# Editing a nanobody against a RelE/ParE family toxin

The target is a type II toxin-antitoxin system RelE/ParE family toxin, or one domain of it: MEFYSVLLKPSVEKDFRGLPKAILSRVFSAIENLGEEPFPSKAAKLEGMDRTFRIRIGDYRIIYEVEKTKKVITILYVRHRREVYRRF

The starting nanobody, numbered sequentially along its chain: QVQLQESGGGLVAAGGSLRLSCAASGNTSLITTMGWYRQAPGKERELVASILPSGRANYADSVKGRFTISRDNAKNTVYLAMASLKPEDTAVYYCAALEPTGTFGFLSPNDDYAYWGQGTQVTVSS

Predicted structure:
Amino acid sequence: MEFYSVLLKPSVEKDFRGLPKAILSRVFSAIENLGEEPFPSKAAKLEGMDRTFRIRIGDYRIIYEVEKTKKVITILYVRHRREVYRRF
Amino acid sequence: QVQLQESGGGLVAAGGSLRLSCAASGNTSLITTMGWYRQAPGKERELVASILPSGRANYADSVKGRFTISRDNAKNTVYLAMASLKPEDTAVYYCAALEPTGTFGFLSPNDDYAYWGQGTQVTVSS
């Protein structure tokens, strides 16, 4: 059984403070599980981005990277689905 | 701001049991990991037990099989059930809690950014 270290980008602390409380608890549970299972069945790889995945929690998305060789997961941001895809 | 309040310490004979409680109050929505450290006179503070939001726990080798950590997430409260107490368990026990800064996981021996309680004395007489 191999466990991954879970790191958080500094901006994620602010992202957490902006979440509804019910969403926040589900986000924490999902992040904890990533340490045991970095590729859960509900995760989808983001197109055009290297080693980057998303997990859906309600209308919010957890965006993270996986570095297999060092067994590290980095949470990049947690934001509303509209904000994840705003690239205009 | 998070405040931690310990209770349940005291004097107990060797072989006895105690149950510590620690309630978090204030702005508690960002608390993830909670746990217990202890410091005996003349010794460095040591991690005793740590518990994740899911209830998954880890323990110092010196207390495995004798101590049980648990939590009630609805009350933001962590507990330490201590059984088969030894004089070597005599220490001030400190509650600690983390917000998710930098990492997400168990407490470590050197967590400088944890919130801390004021401590509760546990004394085990021989």
């Amino acid at each position: 059984m191999e466990f991954y270290s879970v790191l958080l980008k500094p901006s994620v602390e602010k992202d957490f403070r902006g979440l509804p409380k019910a969403i926040l608890s589900r986000v924490f549970s999902a992040i904890e599980n990533l340490g045991e299972e970095p590729f859960p069945s509900k995760a989808a790889k983001l197109e055009g981005m290297d080693r980057t995945f998303r997990i859906r929690i309600g209308d919010y998305r957890i965006i993270y990277e996986v570095e297999k060789t060092k067994k590290v997961i980095t949470i990049l941001y947690v934001r509303h689905r509209r904000e994840v895809y705003r690239r205009f | 701001q998070v405040q931690l309040q310990e209770s349940g310490g005291g004097l107990v004979a060797a072989g006895g049991s105690l149950r510590l409680s620690c309630a978090a109050s204030g702005n508690t929505s960002l608390i993830t990991t909670m746990g217990w450290y202890r410091q005996a006179p003349g010794k460095e503070r040591e991690l005793v037990a740590s518990i994740l939001p899911s209830g998954r726990a880890n323990y110092a080798d010196s207390v495995k099989g004798r101590f049980t950590i648990s939590r009630d997430n609805a009350k933001n409260t962590v507990y330490l059930a201590m059984a088969s107490l030894k004089p070597e368990d005599t220490a001030v026990y400190y509650c600690a809690a983390l917000e998710p800064t930098g990492t997400f996981g168990f407490l470590s021996p050197n967590d400088d950014y944890a919130y801390w309680g004021q401590g509760t004395q546990v004394t085990v007489s021989s």

All structures here are computed, and every binding outcome is a prediction drawn from them, not a measurement.

## 1. Mutant S54N

Q: What does S54N do in the nanobody's CDR2 loop?

A: Predicted affinity falls sharply, and no reliable binding pose emerges. Ser54 forms backbone and side-chain hydrogen bonds with the target's helical Glu32. Asparagine can hydrogen-bond too, but may be too bulky here. The starting sequence remains the working design.

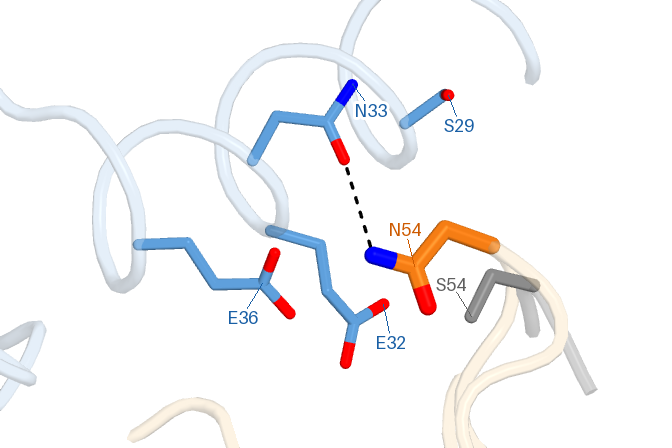
S54N near target Ser29, Glu32, Asn33 and Glu36, with the old side chain gray, the new one orange and target residues blue. The close-ups each come from a single predicted structure, whose polar contacts are dashed; a bond that most other predictions lack is treated as absent in the text.

## 2. Mutant P53Y/T103S/S108K

Q: How does P53Y in CDR2 fare alongside T103S/S108K in CDR3?

A: The combination is predicted to improve binding and becomes the working design. Pro53 only grazed target Glu32, whereas Tyr53 makes a backbone hydrogen bond to it and lies against target Ser25 and Phe28. The binder's Phe104 also gains target Leu8 and Phe16.

Position 103 still just brushes the target's strand, and 108 stays clear. An aromatic ring covering the helix is the likeliest explanation, though no edit is tested alone.

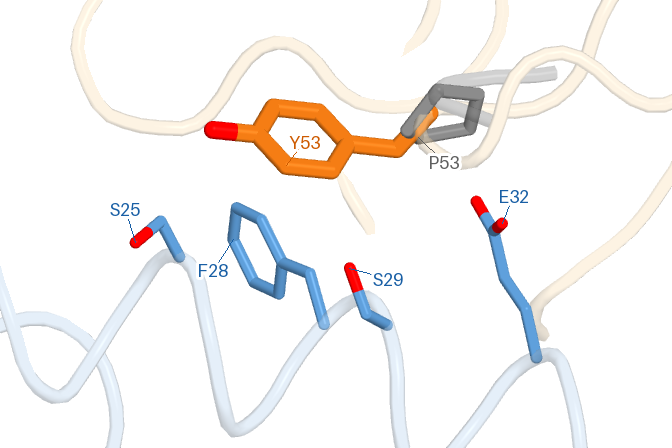
P53Y with target Ser25, Phe28, Ser29 and Glu32.

## 3. Mutant L52Y

Q: What happens with L52Y, one step along CDR2?

A: It is disfavored by the calculation, so Leu52 stays. Leucine and tyrosine both rest against target Glu32, and the contacts offer no clear explanation. A rigid ring may fit this spot less comfortably.

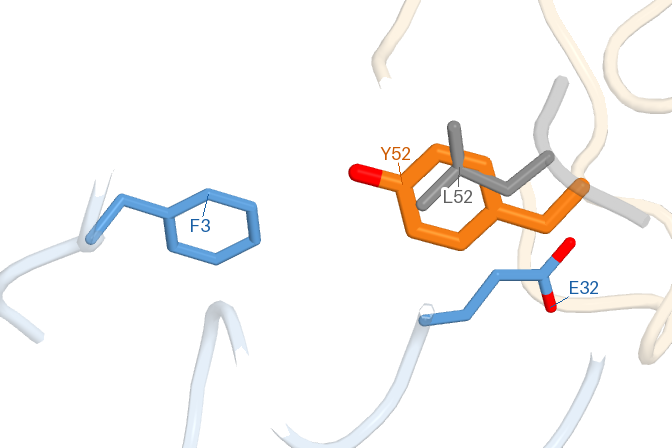
L52Y with target Phe3 and Glu32.

## 4. Mutant Y53S/G102V/S103L

Q: What about Y53S in CDR2 with G102V/S103L in CDR3?

A: This mutant is computed to be strongly unfavorable, has no trustworthy pose and is dropped. Serine removes the ring that covered target Ser25 and Phe28. Valine adds a branched side chain where Gly102 pairs its backbone with target Leu8, and leucine adds bulk beside that strand. Any of these could be responsible.

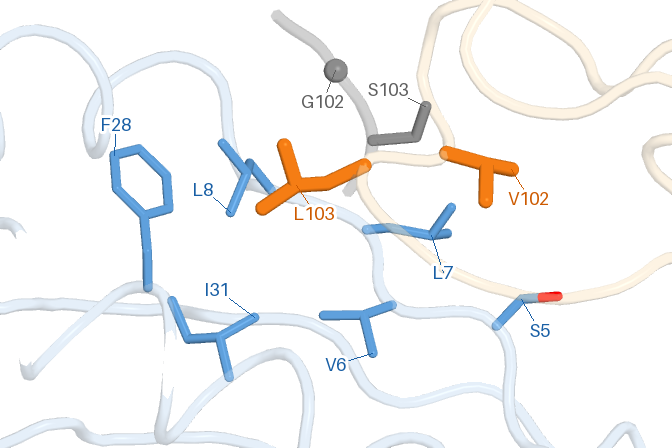
S103L and G102V with target Ser5, Val6, Leu7, Leu8, Phe28 and Ile31.

## 5. Mutant L52F

Q: How does L52F, a ring without the hydroxyl, compare with leucine?

A: It is predicted to impair binding severely, and Leu52 again stays. Phe52 still meets target Glu32, while the binder's Arg56 loses a contact with target Phe3. That small change hardly explains the drop, but both rings now trail leucine, suggesting a site better shaped for an aliphatic chain.

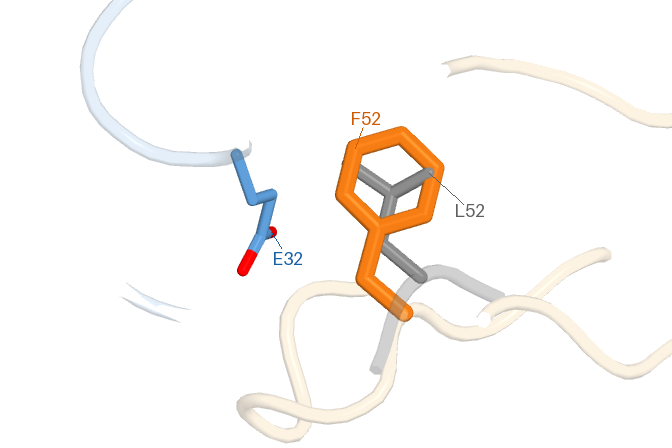
L52F beside target Glu32.

## 6. Mutant S29T

Q: Does S29T in the binder's CDR1 make a difference?

A: Predicted affinity is essentially unchanged, and the edit is not kept. Serine and threonine both only skim target Leu24 and Phe28. The binder's Leu30 loses target Phe16, and its Arg56 loses target Phe3, at no evident net cost.

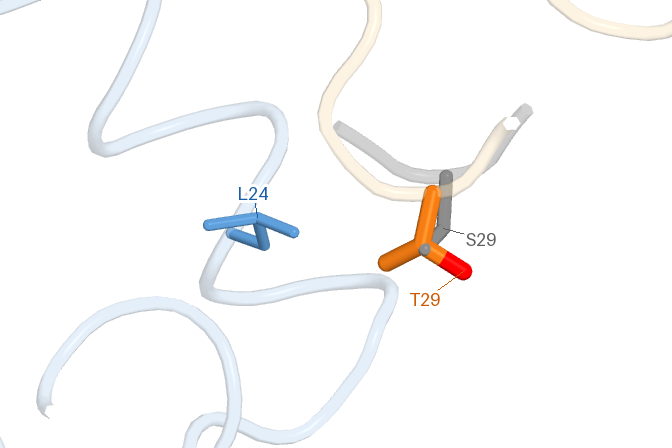
S29T near target Leu24.

## 7. Mutant S29N

Q: And S29N at the same position?

A: The calculation rates it about level with the working design, which keeps serine. Asn29 adds a glancing touch with target Lys21 to those with Leu24 and Phe28. This position seems too peripheral for small polar swaps to matter.

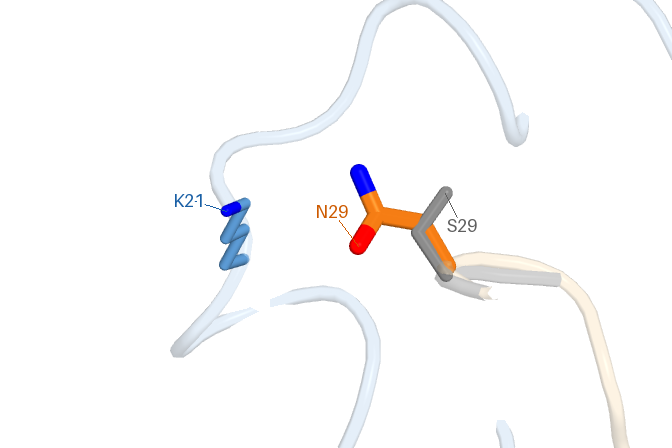
S29N near target Lys21.

## 8. Mutant P100A

Q: What follows from P100A in CDR3?

A: Predicted affinity rises, and Ala100 joins the working design. Proline was resting on target Phe16, while alanine reaches both Phe16 and Phe28. The binder's Leu30 trades target Leu24 for Glu13, and its Arg56 leaves target Phe3.

A methyl group suits this aromatic patch, and removing proline's backbone constraint may help the loop settle. Proline also reached Phe28 in the starting design, so that contact is probably not the whole story.

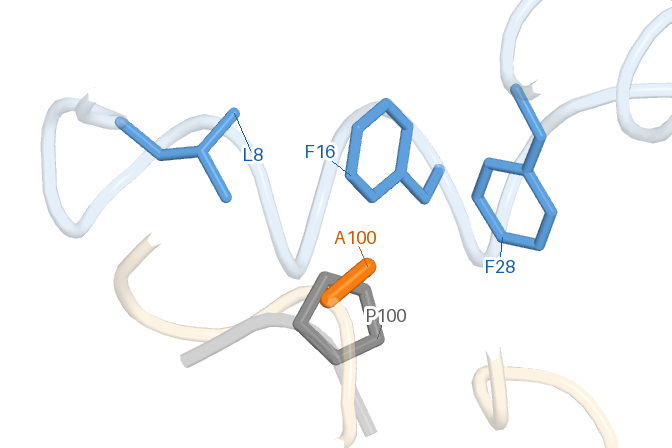
P100A with target Leu8, Phe16 and Phe28.

## 9. Mutant T32K/S54N/F106M

Q: What is the effect of T32K/S54N/F106M, one edit in each CDR?

A: The trio is heavily disfavored by the calculation and set aside. The binder's Thr32 sat against target Phe28, but lysine gives that up and barely reaches target Glu32. Asn54 keeps the backbone hydrogen bond to Glu32, touches target Ser29 and sends its side-chain bond to target Asn33. Met106 finds target Ser5, where phenylalanine had no lasting contact.

New contacts evidently don't guarantee a gain. S54N already fared poorly alone, and lysine may add to the cost.

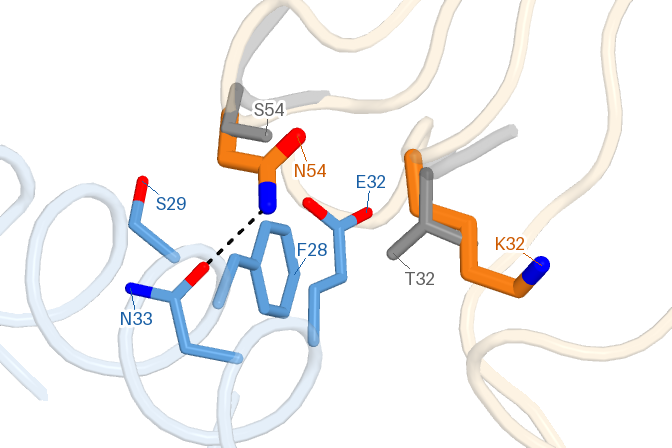
S54N and T32K with target Phe28, Ser29, Glu32 and Asn33.

## 10. Mutant L52A/Y53F/A100P

Q: What if L52A/Y53F in CDR2 is combined with A100P in CDR3?

A: Predicted affinity falls steeply, and the working design stands. Ala52 nearly loses touch with target Glu32. Phe53 still covers target Ser25 and Phe28 but lacks the backbone hydrogen bond to Glu32. Pro100 keeps alanine's partners, while the binder's Phe104 loses target Phe16. A looser hold on Glu32 and the undoing of P100A may both contribute.

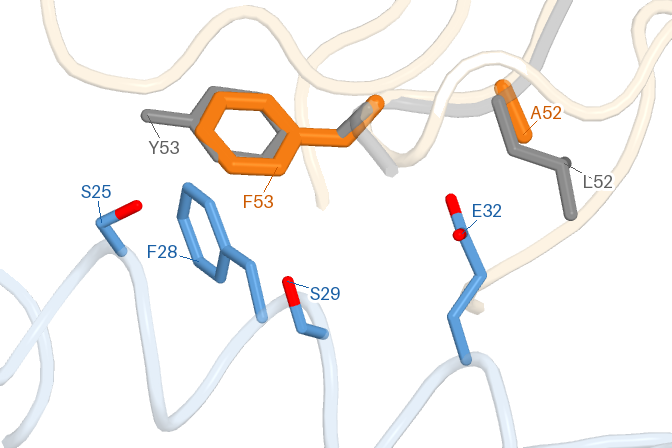
Y53F and L52A with target Ser25, Phe28, Ser29 and Glu32.

## 11. Mutant R56H/T101W/G102I

Q: How does R56H in CDR2 perform with T101W/G102I in CDR3?

A: The set is computed to be highly unfavorable and is discarded. Histidine, shorter than arginine and mostly neutral, loses the salt bridge to target Glu36. Trp101 touches target Glu13, as threonine did. Ile102 loses glycine's backbone bond with target Leu8, and the binder's Phe104 loses its backbone bond and packing with target Val6. Both the charge pair and the strand pairing go, so the cost can't be assigned to either.

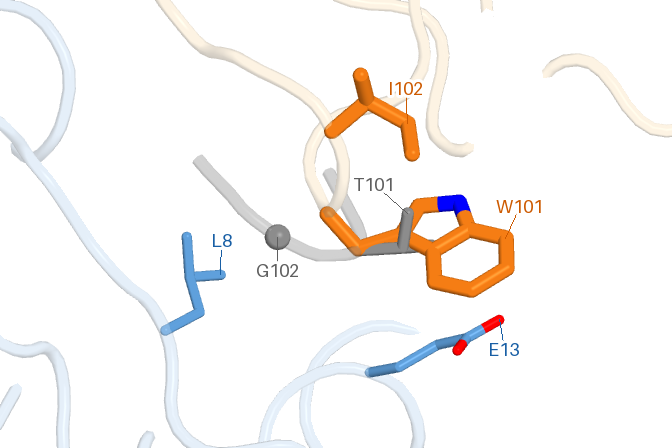
T101W and G102I with target Leu8 and Glu13.

## 12. Mutant L30S/L52G/F104W

Q: What comes of L30S/L52G/F104W, spread across the three loops?

A: These edits are predicted to impair binding greatly, leave no dependable pose and are not adopted. Serine removes the leucine that lay on target Glu13, Phe16 and Arg17, and glycine removes the one on target Glu32. Tryptophan enlarges a ring already tucked between the target's strand and helices. Lost packing and crowding are both plausible causes.

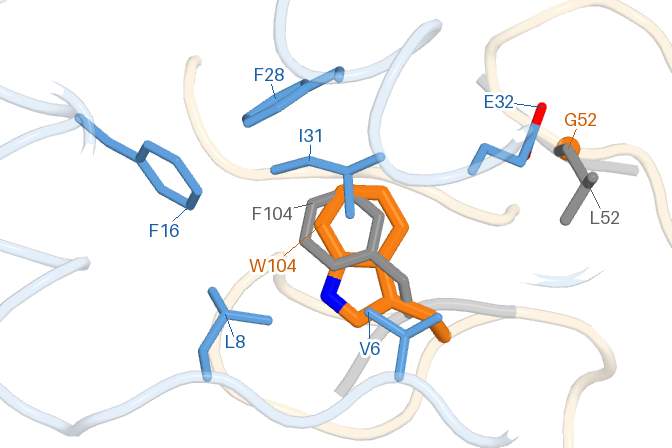
F104W and L52G with target Val6, Leu8, Phe16, Phe28, Ile31 and Glu32.

## 13. Mutant Y53I/T101V/G102W

Q: Where does Y53I in CDR2 lead when joined by T101V/G102W in CDR3?

A: It leads to a large fall in predicted affinity, so nothing is carried forward. Ile53 retains target Phe28 and the backbone bond to Glu32, and now leans on Glu32 instead of Ser25. Val101 keeps target Glu13, and the binder's Leu30 gains Phe28.

Trp102, however, leaves target Leu8, and Phe104 loses its backbone bond with target Val6. As in mutant 11, replacing Gly102 coincides with broken strand pairing, perhaps because a side chain has no room there.

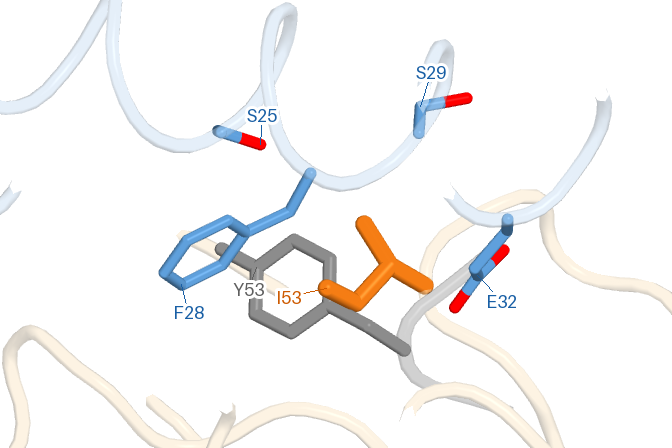
Y53I with target Ser25, Phe28, Ser29 and Glu32.

## 14. Mutant L30Y/G102R/F104Q

Q: What results from L30Y in CDR1 plus G102R/F104Q in CDR3?

A: The calculation strongly disfavors this mutant, and it is passed over. The pose shifts, with Tyr30 keeping target Phe16 and Arg17 but exchanging Glu13 for Leu24. Arg102 makes no stable contact. Gln104 gives up phenylalanine's hydrophobic packing and takes over the backbone bond with target Leu8, while the binder's Phe106 pairs with target Val6. CDR3 appears to have slipped two residues along the strand.

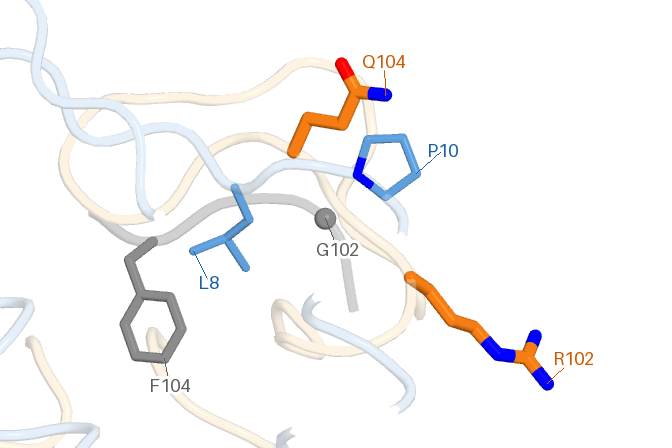
F104Q and G102R with target Leu8 and Pro10, with the old binder laid onto the new pose.

## 15. Mutant F104I

Q: What does F104I do on its own in CDR3?

A: It is predicted to improve binding substantially and enters the working design. Phe104 packed against target Val6, Leu8, Phe16, Phe28, Ile31 and Glu32. Ile104 packs against only Leu8, Ile31 and Glu32, and preserves the backbone bond with Val6.

The reduced contact doesn't explain the gain. Isoleucine is still hydrophobic and may fit with less strain, and its beta-branched shape favors the extended backbone that strand pairing needs.

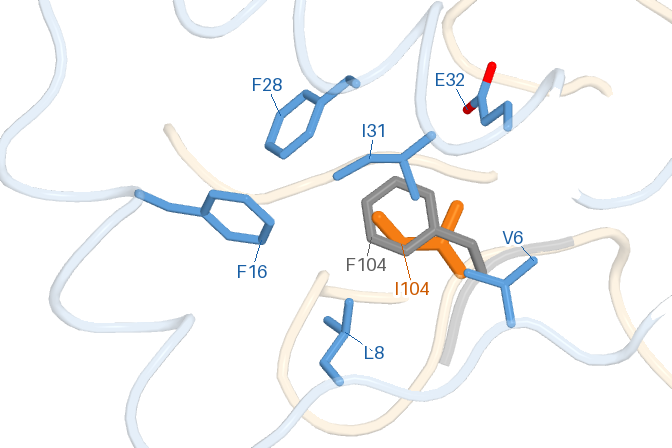
F104I with target Val6, Leu8, Phe16, Phe28, Ile31 and Glu32.

## 16. Mutant I104Q

Q: How does I104Q, a polar swap at that position, turn out?

A: Predicted affinity falls a long way, and Ile104 stays. Glutamine makes no sustained contact, and the pose moves. The binder's Gly102 loses its bond with target Leu8, and Ser54 comes off target Ser29. Phe106 again pairs with target Val6, and the binder's Glu99 forms a salt bridge with target Arg17, but these don't compensate. A hydrophobic residue at 104 seems to hold the loop in register.

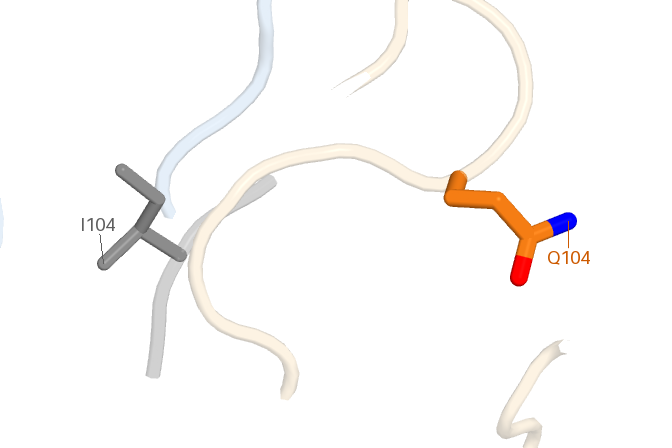
I104Q with the old binder laid onto the new pose and no target residue close enough to draw.

## 17. Mutant L98K

Q: What changes with L98K near the start of CDR3?

A: The edit is computed to be roughly neutral and is left out. Neither leucine nor lysine engages the target steadily, which probably explains why the added charge matters so little.

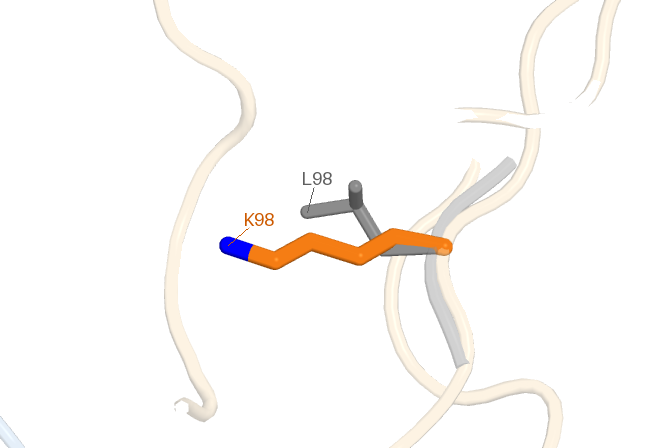
L98K, with no target residue close enough to draw.

## 18. Mutant S54A

Q: What happens when S54A removes a hydroxyl from CDR2?

A: Predicted affinity holds about steady, and the working design retains serine. Ala54 loses the side-chain hydrogen bond to target Glu32 but keeps the backbone bond and the packing on target Ser29. Taken with S54N, this suggests that small size matters more than the hydroxyl.

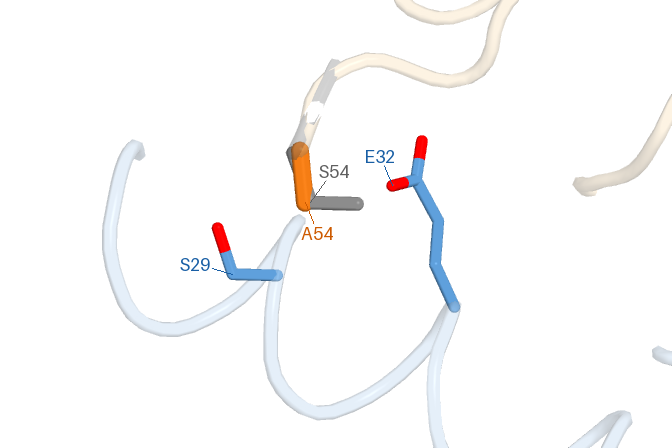
S54A with target Ser29 and Glu32.

## 19. Mutant T101S/G102W/I104Y

Q: How does CDR3 respond to T101S/G102W/I104Y?

A: The combination is computed to be markedly unfavorable and is not retained. The pose shifts, and Ser101 only grazes target Leu8 and Glu13. Trp102 lands on target Lys9 and Pro10 instead of pairing with Leu8, and Tyr104 loses steady contact altogether. The binder's Phe106 moves onto target Val6 and Phe16, while Ser54 loses target Ser29 and Ala100 loses target Phe28. Bulk at 102, 104 or both may force the loop out of register.

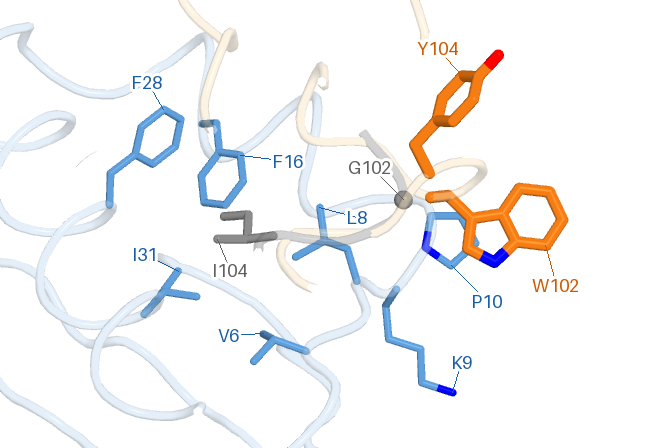
G102W and I104Y with target Val6, Leu8, Lys9, Pro10, Phe16, Phe28 and Ile31.

## The resulting design

The best design overall is mutant 15, carrying P53Y/P100A/T103S/F104I/S108K. Its modelled interface is confident, and its predicted binding is far better than the starting nanobody's.

Its sequence is: QVQLQESGGGLVAAGGSLRLSCAASGNTSLITTMGWYRQAPGKERELVASILYSGRANYADSVKGRFTISRDNAKNTVYLAMASLKPEDTAVYYCAALEATGSIGFLKPNDDYAYWGQGTQVTVSS

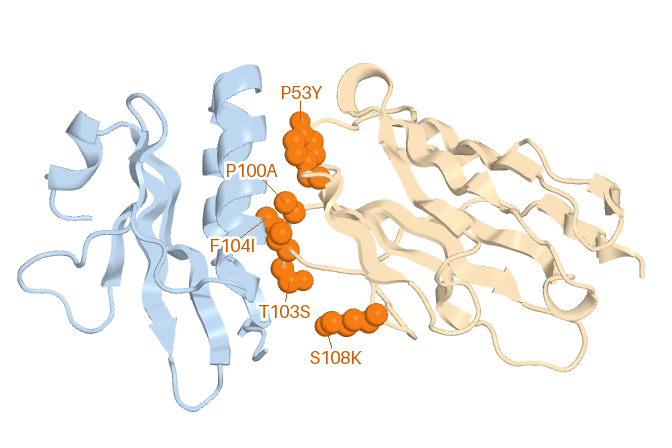
The whole final complex, with the target pale blue, the binder pale orange and side chains that differ from the start as orange spheres.

## What this target wants

The predictions favor a CDR3 that pairs backbone to backbone with the target's strand, Gly102 with Leu8 and Ile104 with Val6. Position 104 does best with a compact, branched hydrophobic side chain against target Leu8 and Ile31. Alanine is preferred to proline at 100, facing target Phe16 and Phe28, and Thr101 rests on target Glu13.

Along the helix bearing target Glu32, the favored CDR2 has leucine at 52, tyrosine at 53 and a small residue, serine or alanine, at 54. Arg56 supplies a salt bridge to target Glu36. In CDR1, Leu30 covers target Phe16 and Arg17, and Thr32 meets target Phe28. Support for the choices at binder positions 30, 32, 53, 56 and 101 comes only from combined edits, while 29 and 98 tolerate the swaps tried.

The calculations argue against aromatic rings at 52, asparagine at 54 and glutamine at 104. They also caution against larger rings at 104 and any replacement of Gly102, although those edits always came with others. Above all, they favor a snug fit that preserves the strand pairing over simply adding contacts.